# Varying a minibinder against a MarR family regulator from Roseburia

The binder covered a mostly helical surface of its target, a MarR family transcriptional regulator from Roseburia. Methionines and aromatic side chains lay there alongside polar residues and stretches of loop. The binder was a helical miniprotein of 77 residues.

Target sequence: MERIKRSETIGYKIRLLHNQLHKNMEAKREENEDNLTGMQRWTLGFLKDHADREVYQRDIEEAFSVSRATASNMLAVMERKGLIERAQVSHDARLKRLVLTDKAAALLDGAERDIREMEARLTAGLSEEDVEHLKRCLDQMLQNLDVTIAEDTRCCCKPKQ

Starting binder sequence: QKLSDLFSPSEIRKAVKFIKKSIKKNKKIKDPEALEFKVIDELADKHGPLFVFLSPKQAYKAIKALVKIALKELGLQ

Structure prediction before any mutation:
Amino acid sequence: MERIKRSETIGYKIRLLHNQLHKNMEAKREENEDNLTGMQRWTLGFLKDHADREVYQRDIEEAFSVSRATASNMLAVMERKGLIERAQVSHDARLKRLVLTDKAAALLDGAERDIREMEARLTAGLSEEDVEHLKRCLDQMLQNLDVTIAEDTRCCCKPKQ
Amino acid sequence: QKLSDLFSPSEIRKAVKFIKKSIKKNKKIKDPEALEFKVIDELADKHGPLFVFLSPKQAYKAIKALVKIALKELGLQ
Repeated sequence: MERIKRSETIGYKIRLLHNQLHKNMEAKREENEDNLTGMQRWTLGFLKDHADREVYQRDIEEAFSVSRATASNMLAVMERKGLIERAQVSHDARLKRLVLTDKAAALLDGAERDIREMEARLTAGLSEEDVEHLKRCLDQMLQNLDVTIAEDTRCCCKPKQ
Repeated sequence: QKLSDLFSPSEIRKAVKFIKKSIKKNKKIKDPEALEFKVIDELADKHGPLFVFLSPKQAYKAIKALVKIALKELGLQ
């Protein structure tokens, strides 16, 4: 009869990893004090994710289910902070598309870099083959617990013509 | 992605409790949408690490679902 040593279980190790990842990412947020509100941060991320297309205020209204007035006020603050610009489009002088500034792009690149650095630190000492095998094992464990990973395939800013 | 796939029941309850408290704290905001906006910002700030590996769209969608639960429980739906 063997007793389970709880500290050797996969579940215990996952708990420790989860807690430590959380603490490290929280520390990174404190280091990167950028004075962005949560909604401002997500709006910038939305613009980055859709940088290959023209994004208008209406698209922000739809993506976040906010009124024209609310979106206009938030975007005006973001423009004043130098986070976005409004650019004319050649086909309609009344239309202004939303564009990330270099300042905003740098803030978002910092966040992406932080995640990549954490992943690299987490996997240090593991080969690419080890990491891919680990990911497959984690996927199987998720499946065993009836968890399905959904792909984010929707784009609310669809290109025209 | 279902909310229950991303967060444990305990995490959901904790977030909903925080949202209810945030709604009460910010009752002076008369515009319901402005109030919701403020509440979403406070949740994102207080519990931001819960959303760190989610895309911005996924994170916002999850928080809207949590706010919806809180509003229903307060009878403000």

All structures and binding effects here were computed, and confirming them would take experiments. Each variant was built on and compared with the current lead, initially the starting design.

## 1. Leucine in place of Tyr60

The binder's Tyr60, in helix 3, rested against target Met39, Trp42 and Phe64 and hydrogen-bonded to the Phe64 backbone. With leucine there, the binder was predicted to hold the target about as firmly, and the lead stayed unchanged.

Leucine touched only Trp42 and Phe64, but binder Lys64 took up a bond to the Phe64 backbone, which may have offset the losses.

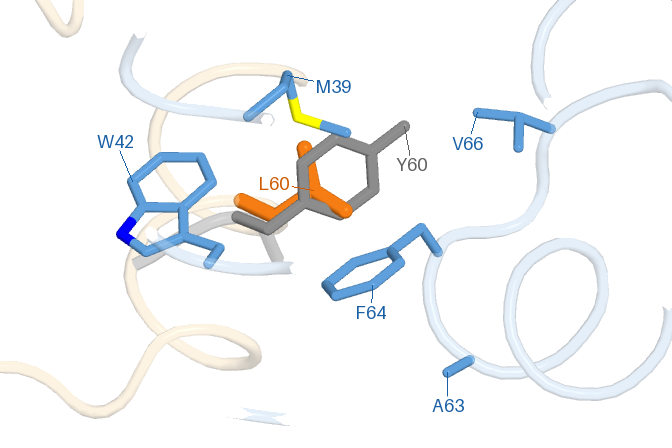
Leucine (orange) in place of Tyr60 (gray), with target Met39, Trp42 and Phe64 in blue. The close-ups each come from a single predicted structure, whose polar contacts are dashed; the description keeps to bonds found in a majority of the models.

## 2. Methionine in place of Ile40

Ile40, in the binder's helix 2, touched target Met39. When methionine replaced it, predicted binding held, and the mutation was not kept. Methionine made no lasting contact with the target, suggesting that the original contact contributed little.

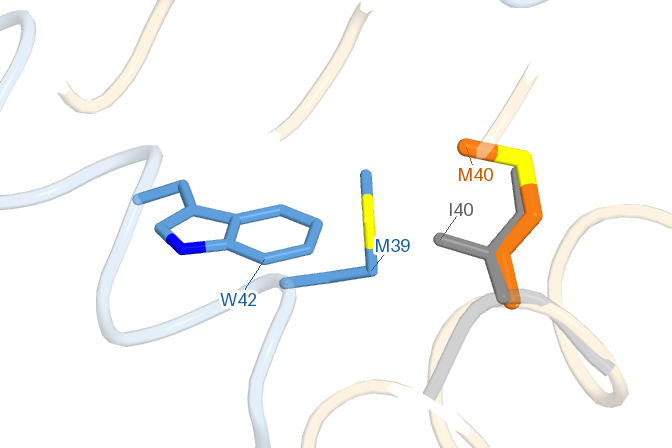
Methionine in place of Ile40, with target Met39 and Trp42.

## 3. Leucine in place of both Asp41 and Tyr60

The binder's Asp41, in helix 2, lay against target Met39 and hydrogen-bonded to the backbone of Gly38 and Met39. Binder Tyr60 touched target Met39, Trp42 and Phe64. The two leucines greatly weakened predicted binding and were dropped.

The binder could not be placed reliably, so its new contacts were unknown. Since Leu60 alone had been tolerated, the likelier cause was Leu41, whose side chain cannot form hydrogen bonds, although a combined effect remained possible.

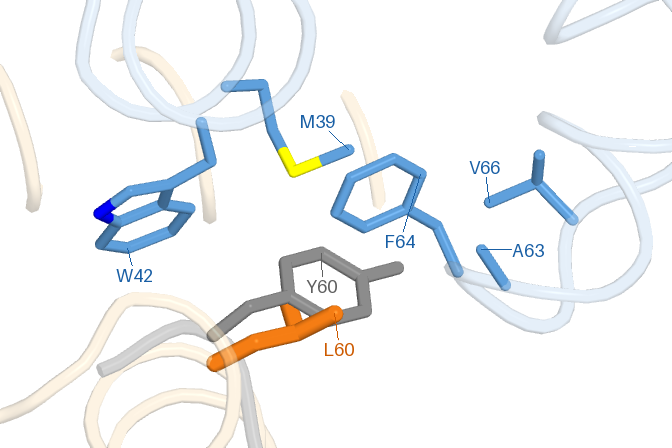
Leucine in place of Tyr60, with target Met39, Trp42 and Phe64.

## 4. Valine in place of Lys57

Lys57, in the binder's helix 3, hydrogen-bonded to the backbone of target Arg154. With valine engineered in, the target was expected to find the binder a tighter partner, and this variant became the current lead.

Valine gave up that bond and settled against target Phe46. A compact nonpolar group on an aromatic ring was probably worth more than a flexible lysine's bond near the end of the target chain.

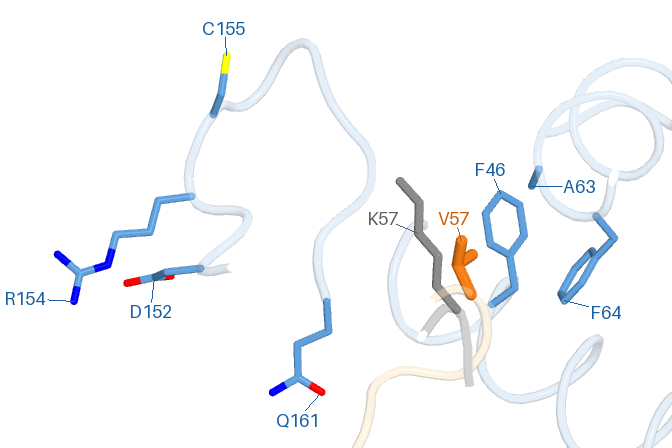
Valine in place of Lys57, with target Phe46 and Arg154.

## 5. Arginine in place of Glu33

The binder's Glu33, in helix 2, lay against target Ser67 and hydrogen-bonded to its side chain and backbone. What arginine did to computed binding was reduce it, so glutamate stayed.

Arginine found no stable partner, and binder Gln1 and Asp41 lost their packing against target Ala150 and Thr37, respectively. The long, positive side chain probably fitted poorly beside the Ser67 loop.

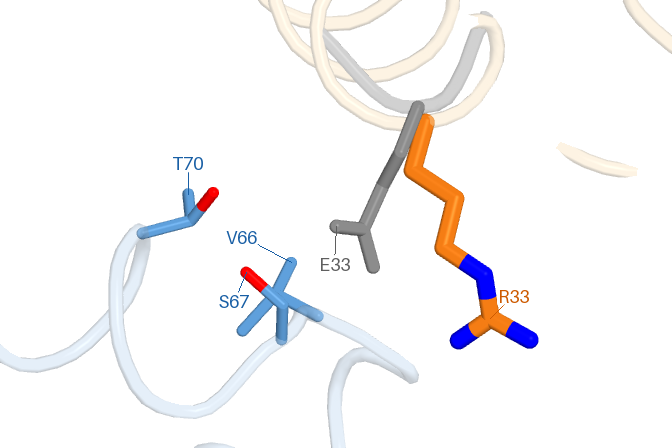
Arginine in place of Glu33, with target Val66, Ser67 and Thr70.

## 6. Glutamine in place of Tyr60

Binder Tyr60 still touched target Met39, Trp42 and Phe64 and bonded to the Phe64 backbone. With glutamine, the modelled binder held the target about as firmly, leaving the lead unchanged.

Glutamine kept all three neighbours without the hydrogen bond, so the tyrosine ring appeared dispensable. Elsewhere, binder Lys64 gained contact with target Ser65, while binder Asp41 lost a bond to target Thr37.

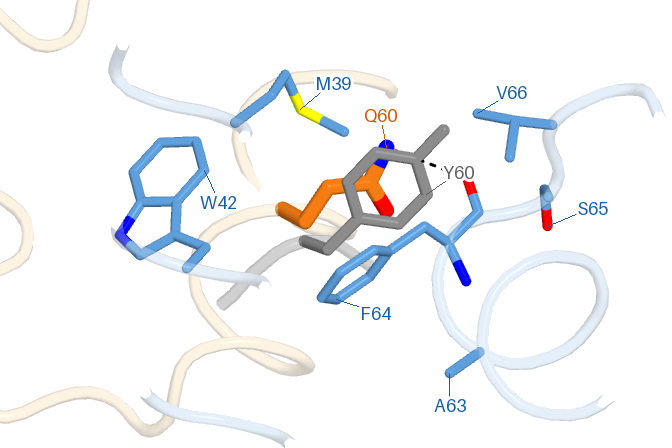
Glutamine in place of Tyr60, with target Met39, Trp42 and Phe64.

## 7. Histidine in place of Pro49

Pro49, in the binder's helix 2, sat against target Met25, Glu26 and Arg29. For histidine, the prediction was that binding held, and proline was retained.

Histidine touched target His22 and Glu26, and binder Phe53 reached target Ile115. One set of contacts seemed to have been traded for another of similar value.

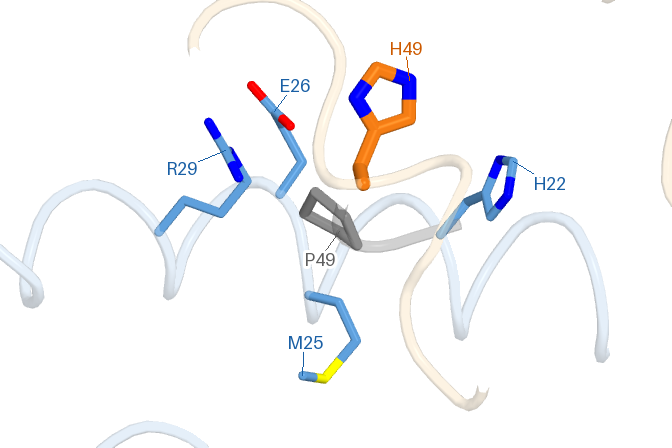
Histidine in place of Pro49, with target His22, Met25, Glu26 and Arg29.

## 8. Leucine in place of Pro56

The binder's Pro56, in helix 3, nestled against target Trp42 and Gly45. Leucine weakened predicted binding and was set aside.

Only the Gly45 contact survived, while binder Val57 lost target Phe46 and binder Ala59 lost target Trp42. The bulkier side chain may have pushed this part of the helix away from the aromatic patch.

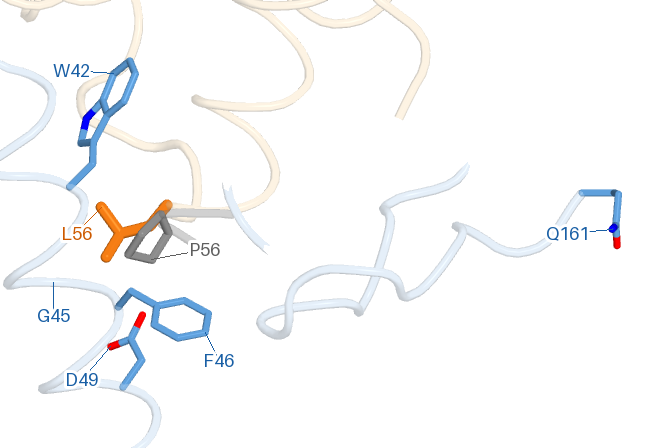
Leucine in place of Pro56, with target Trp42, Gly45 and Phe46.

## 9. Asparagine in place of Asp41 and threonine in place of Pro49

In the current lead, Asp41 touched and hydrogen-bonded to target Thr37 and Met39, while Pro49 met target Met25, Glu26 and Arg29. With both mutations built in, the binder was predicted to be a tighter partner, and both joined Val57 in the lead.

Asn41 bonded to the backbone of target Gly38 and Met39, and Thr49 touched target His22, Met25 and Glu26. Binder Phe37 and Ala44 lost contact with target Val66 and Gly38, respectively. Better backbone bonding may have helped, but neither mutation was tested alone.

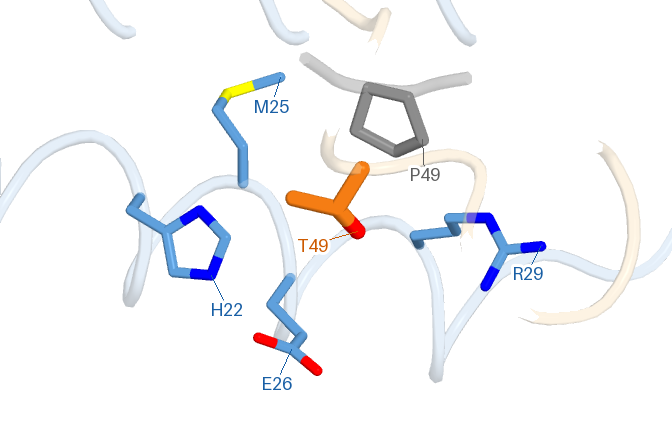
Threonine in place of Pro49, with target His22, Met25, Glu26 and Arg29.

## 10. Glycine in place of Glu33 and arginine in place of Lys46

In the binder's helix 2, Glu33 hydrogen-bonded to target Ser67 and Thr70, while Lys46 only grazed target Arg29. What this pair did to predicted binding was reduce it, and neither was kept.

Neither new residue stayed in contact with the target. Losing the Ser67 contact was a plausible cause, as was glycine's tendency to loosen helices, but the two mutations' effects could not be separated.

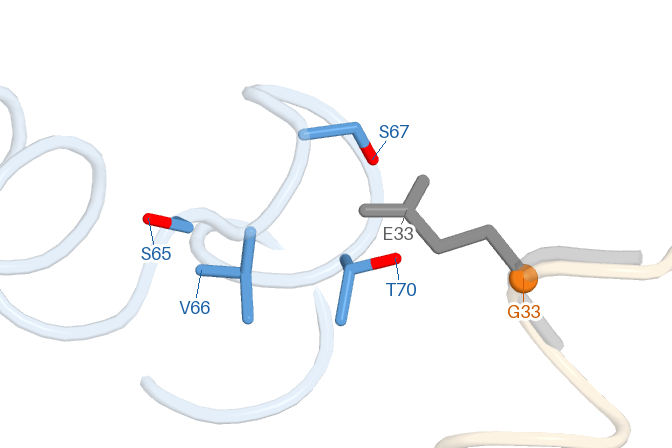
Glycine in place of Glu33, with target Ser67 and Thr70.

## 11. Valine in place of Tyr60

The lead's Tyr60 retained its contacts with target Met39, Trp42 and Phe64, including the backbone bond. With valine, the binder was predicted to hold the target more firmly, and this variant became the current lead.

Valine kept the three neighbours but not the bond. Binder Phe51 now reached target Trp42, and binder Pro56 added target Phe46 and Phe64. Being shorter than leucine or glutamine, valine may have let the surfaces close together, though those two were tested in earlier leads.

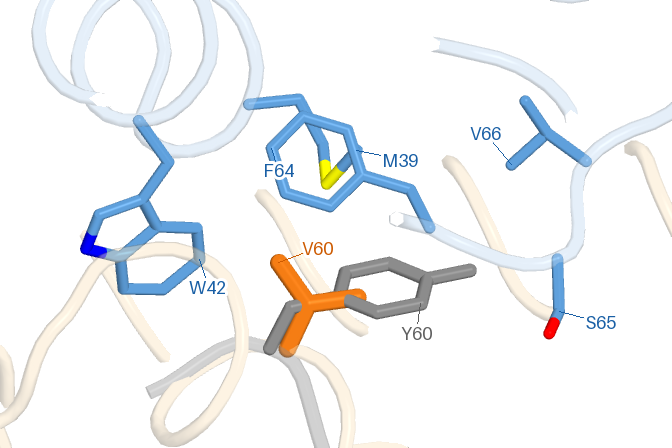
Valine in place of Tyr60, with target Met39, Trp42 and Phe64.

## 12. Glutamine in place of Glu11 and glutamate in place of Lys64

The binder's Glu11, in helix 1, brushed target His18. Its Lys64, in helix 3, hydrogen-bonded to the backbone of target Phe64 and Ser65. For this pair, computed binding worsened, and the lead stood.

Gln11 still brushed His18, whereas Glu64 only skimmed its former partners. Lysine can donate hydrogen bonds to backbone carbonyls and glutamate cannot, which made position 64 the likelier, though unproven, cause.

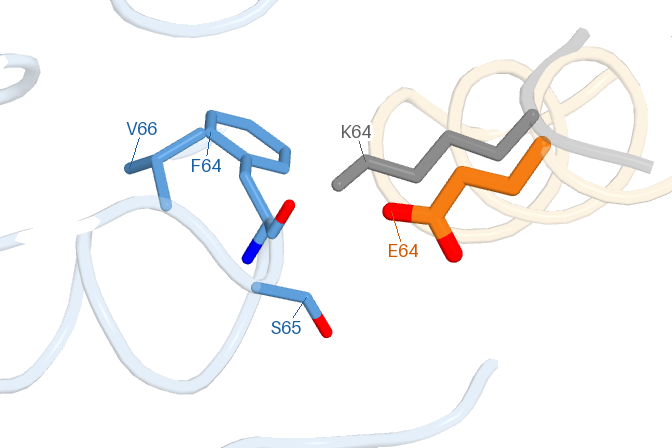
Glutamate in place of Lys64, with target Phe64, Ser65 and Val66.

## 13. Tyrosine in place of Asp45

Asp45, in the binder's helix 2, bonded to target Arg29 through its own backbone. Tyrosine had essentially no effect on predicted binding and was not adopted. The bond persisted, presumably because it did not depend on the side chain.

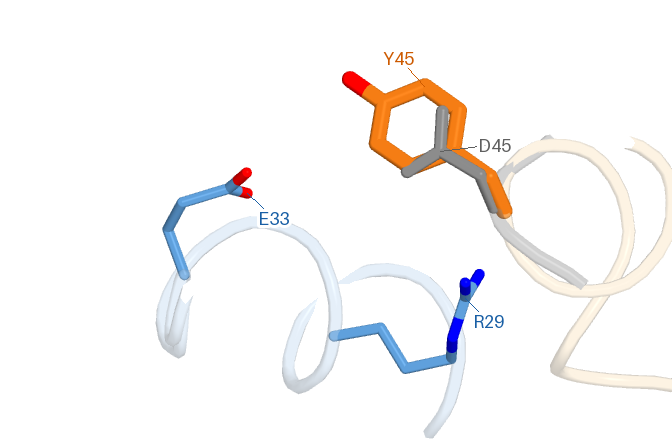
Tyrosine in place of Asp45, with the target's Arg29 and Glu33.

## 14. Tryptophan in place of Thr49

Binder Thr49 touched target His22, Met25 and Glu26 and hydrogen-bonded to Glu26. Given tryptophan there, the binder was expected to be a largely unchanged partner, so threonine stayed.

Tryptophan kept those neighbours without the bond. Binder Val52 and Phe53 gained target Ile115, while Phe53 left target Met25. The site apparently had room for bulk but did not reward it.

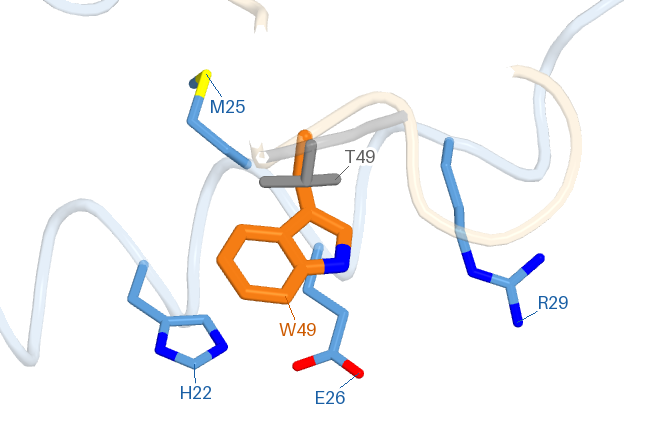
Tryptophan in place of Thr49, with target His22, Met25 and Glu26.

## 15. Aspartate in place of Glu33

Binder Glu33 hydrogen-bonded to target Ser67 and Thr70. What the shorter aspartate did to modelled binding was essentially nothing, and the lead remained. Aspartate lost the bonds but still lay against Ser67, suggesting that the bonds were not essential.

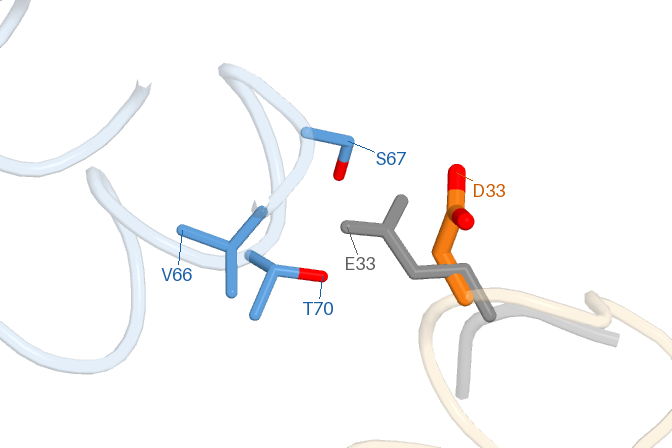
Aspartate in place of Glu33, with target Ser67 and Thr70.

## 16. Tyrosine in place of Phe37

Phe37, in the binder's helix 2, pressed against target Met39, Thr70 and Met74. With tyrosine, the binder was predicted to hold the target about as firmly, and phenylalanine was kept. The ring made the same contacts, and its added hydroxyl seemed neither to help nor to hinder.

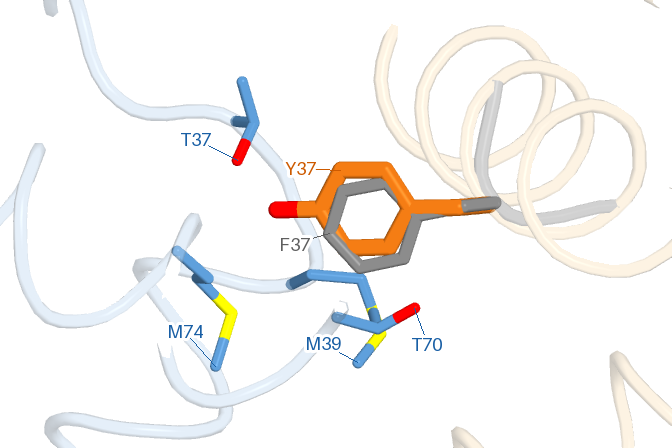
Tyrosine in place of Phe37, with target Met39, Thr70 and Met74.

## 17. Histidine in place of Glu33

Binder Glu33 still bonded to target Ser67 and Thr70. In the case of histidine, predicted binding held, and the lead was unchanged.

Histidine touched Ser67 without hydrogen bonds, and binder Lys64 lost its bond to target Phe64. At position 33, the tolerated residues all kept contact with Ser67, so that contact may have mattered more than a negative charge.

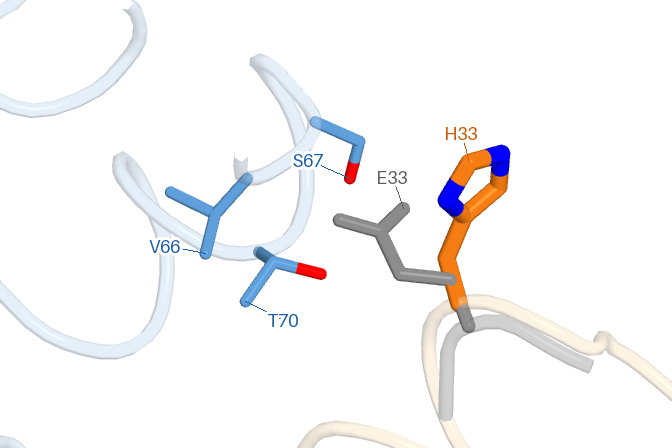
Histidine in place of Glu33, with target Val66, Ser67 and Thr70.

## The final design and what the target wants

The best design was variant 11, carrying Asn41, Thr49, Val57 and Val60. Its predicted binding was far better than that of the start, and its interface was modelled with confidence.

Final binder sequence: QKLSDLFSPSEIRKAVKFIKKSIKKNKKIKDPEALEFKVINELADKHGTLFVFLSPVQAVKAIKALVKIALKELGLQ

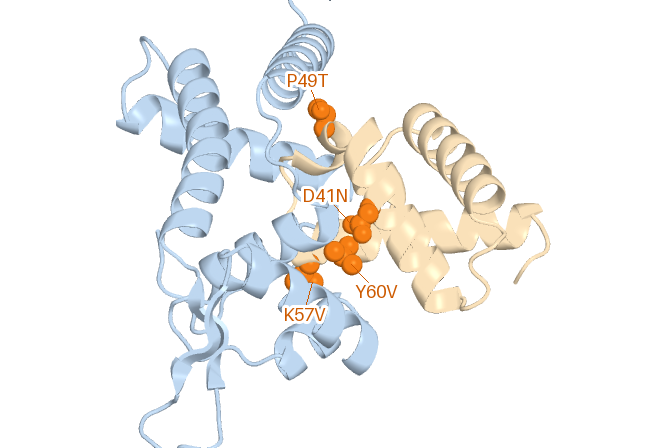
The final complex, with the target pale blue, the binder pale orange and the side chains that differ from the start as orange spheres.

The predictions favored compact, nonpolar side chains on binder helix 3, where Pro56, Val57 and Val60 together covered target Met39, Trp42, Phe46 and Phe64. Around that patch, they favored polar groups able to bond to the target's backbone: Asn41, which arrived together with Thr49, and Lys64. Either aromatic ring tried served at binder position 37, and position 33 appeared to need a side chain resting on target Ser67. Binder positions 40, 45 and 49 tolerated change.

The predictions argued against leucine at binder position 56 and arginine at 33. Leucine at 41, glycine at 33 and glutamate at 64 also looked worth avoiding, though each was seen only alongside a second mutation.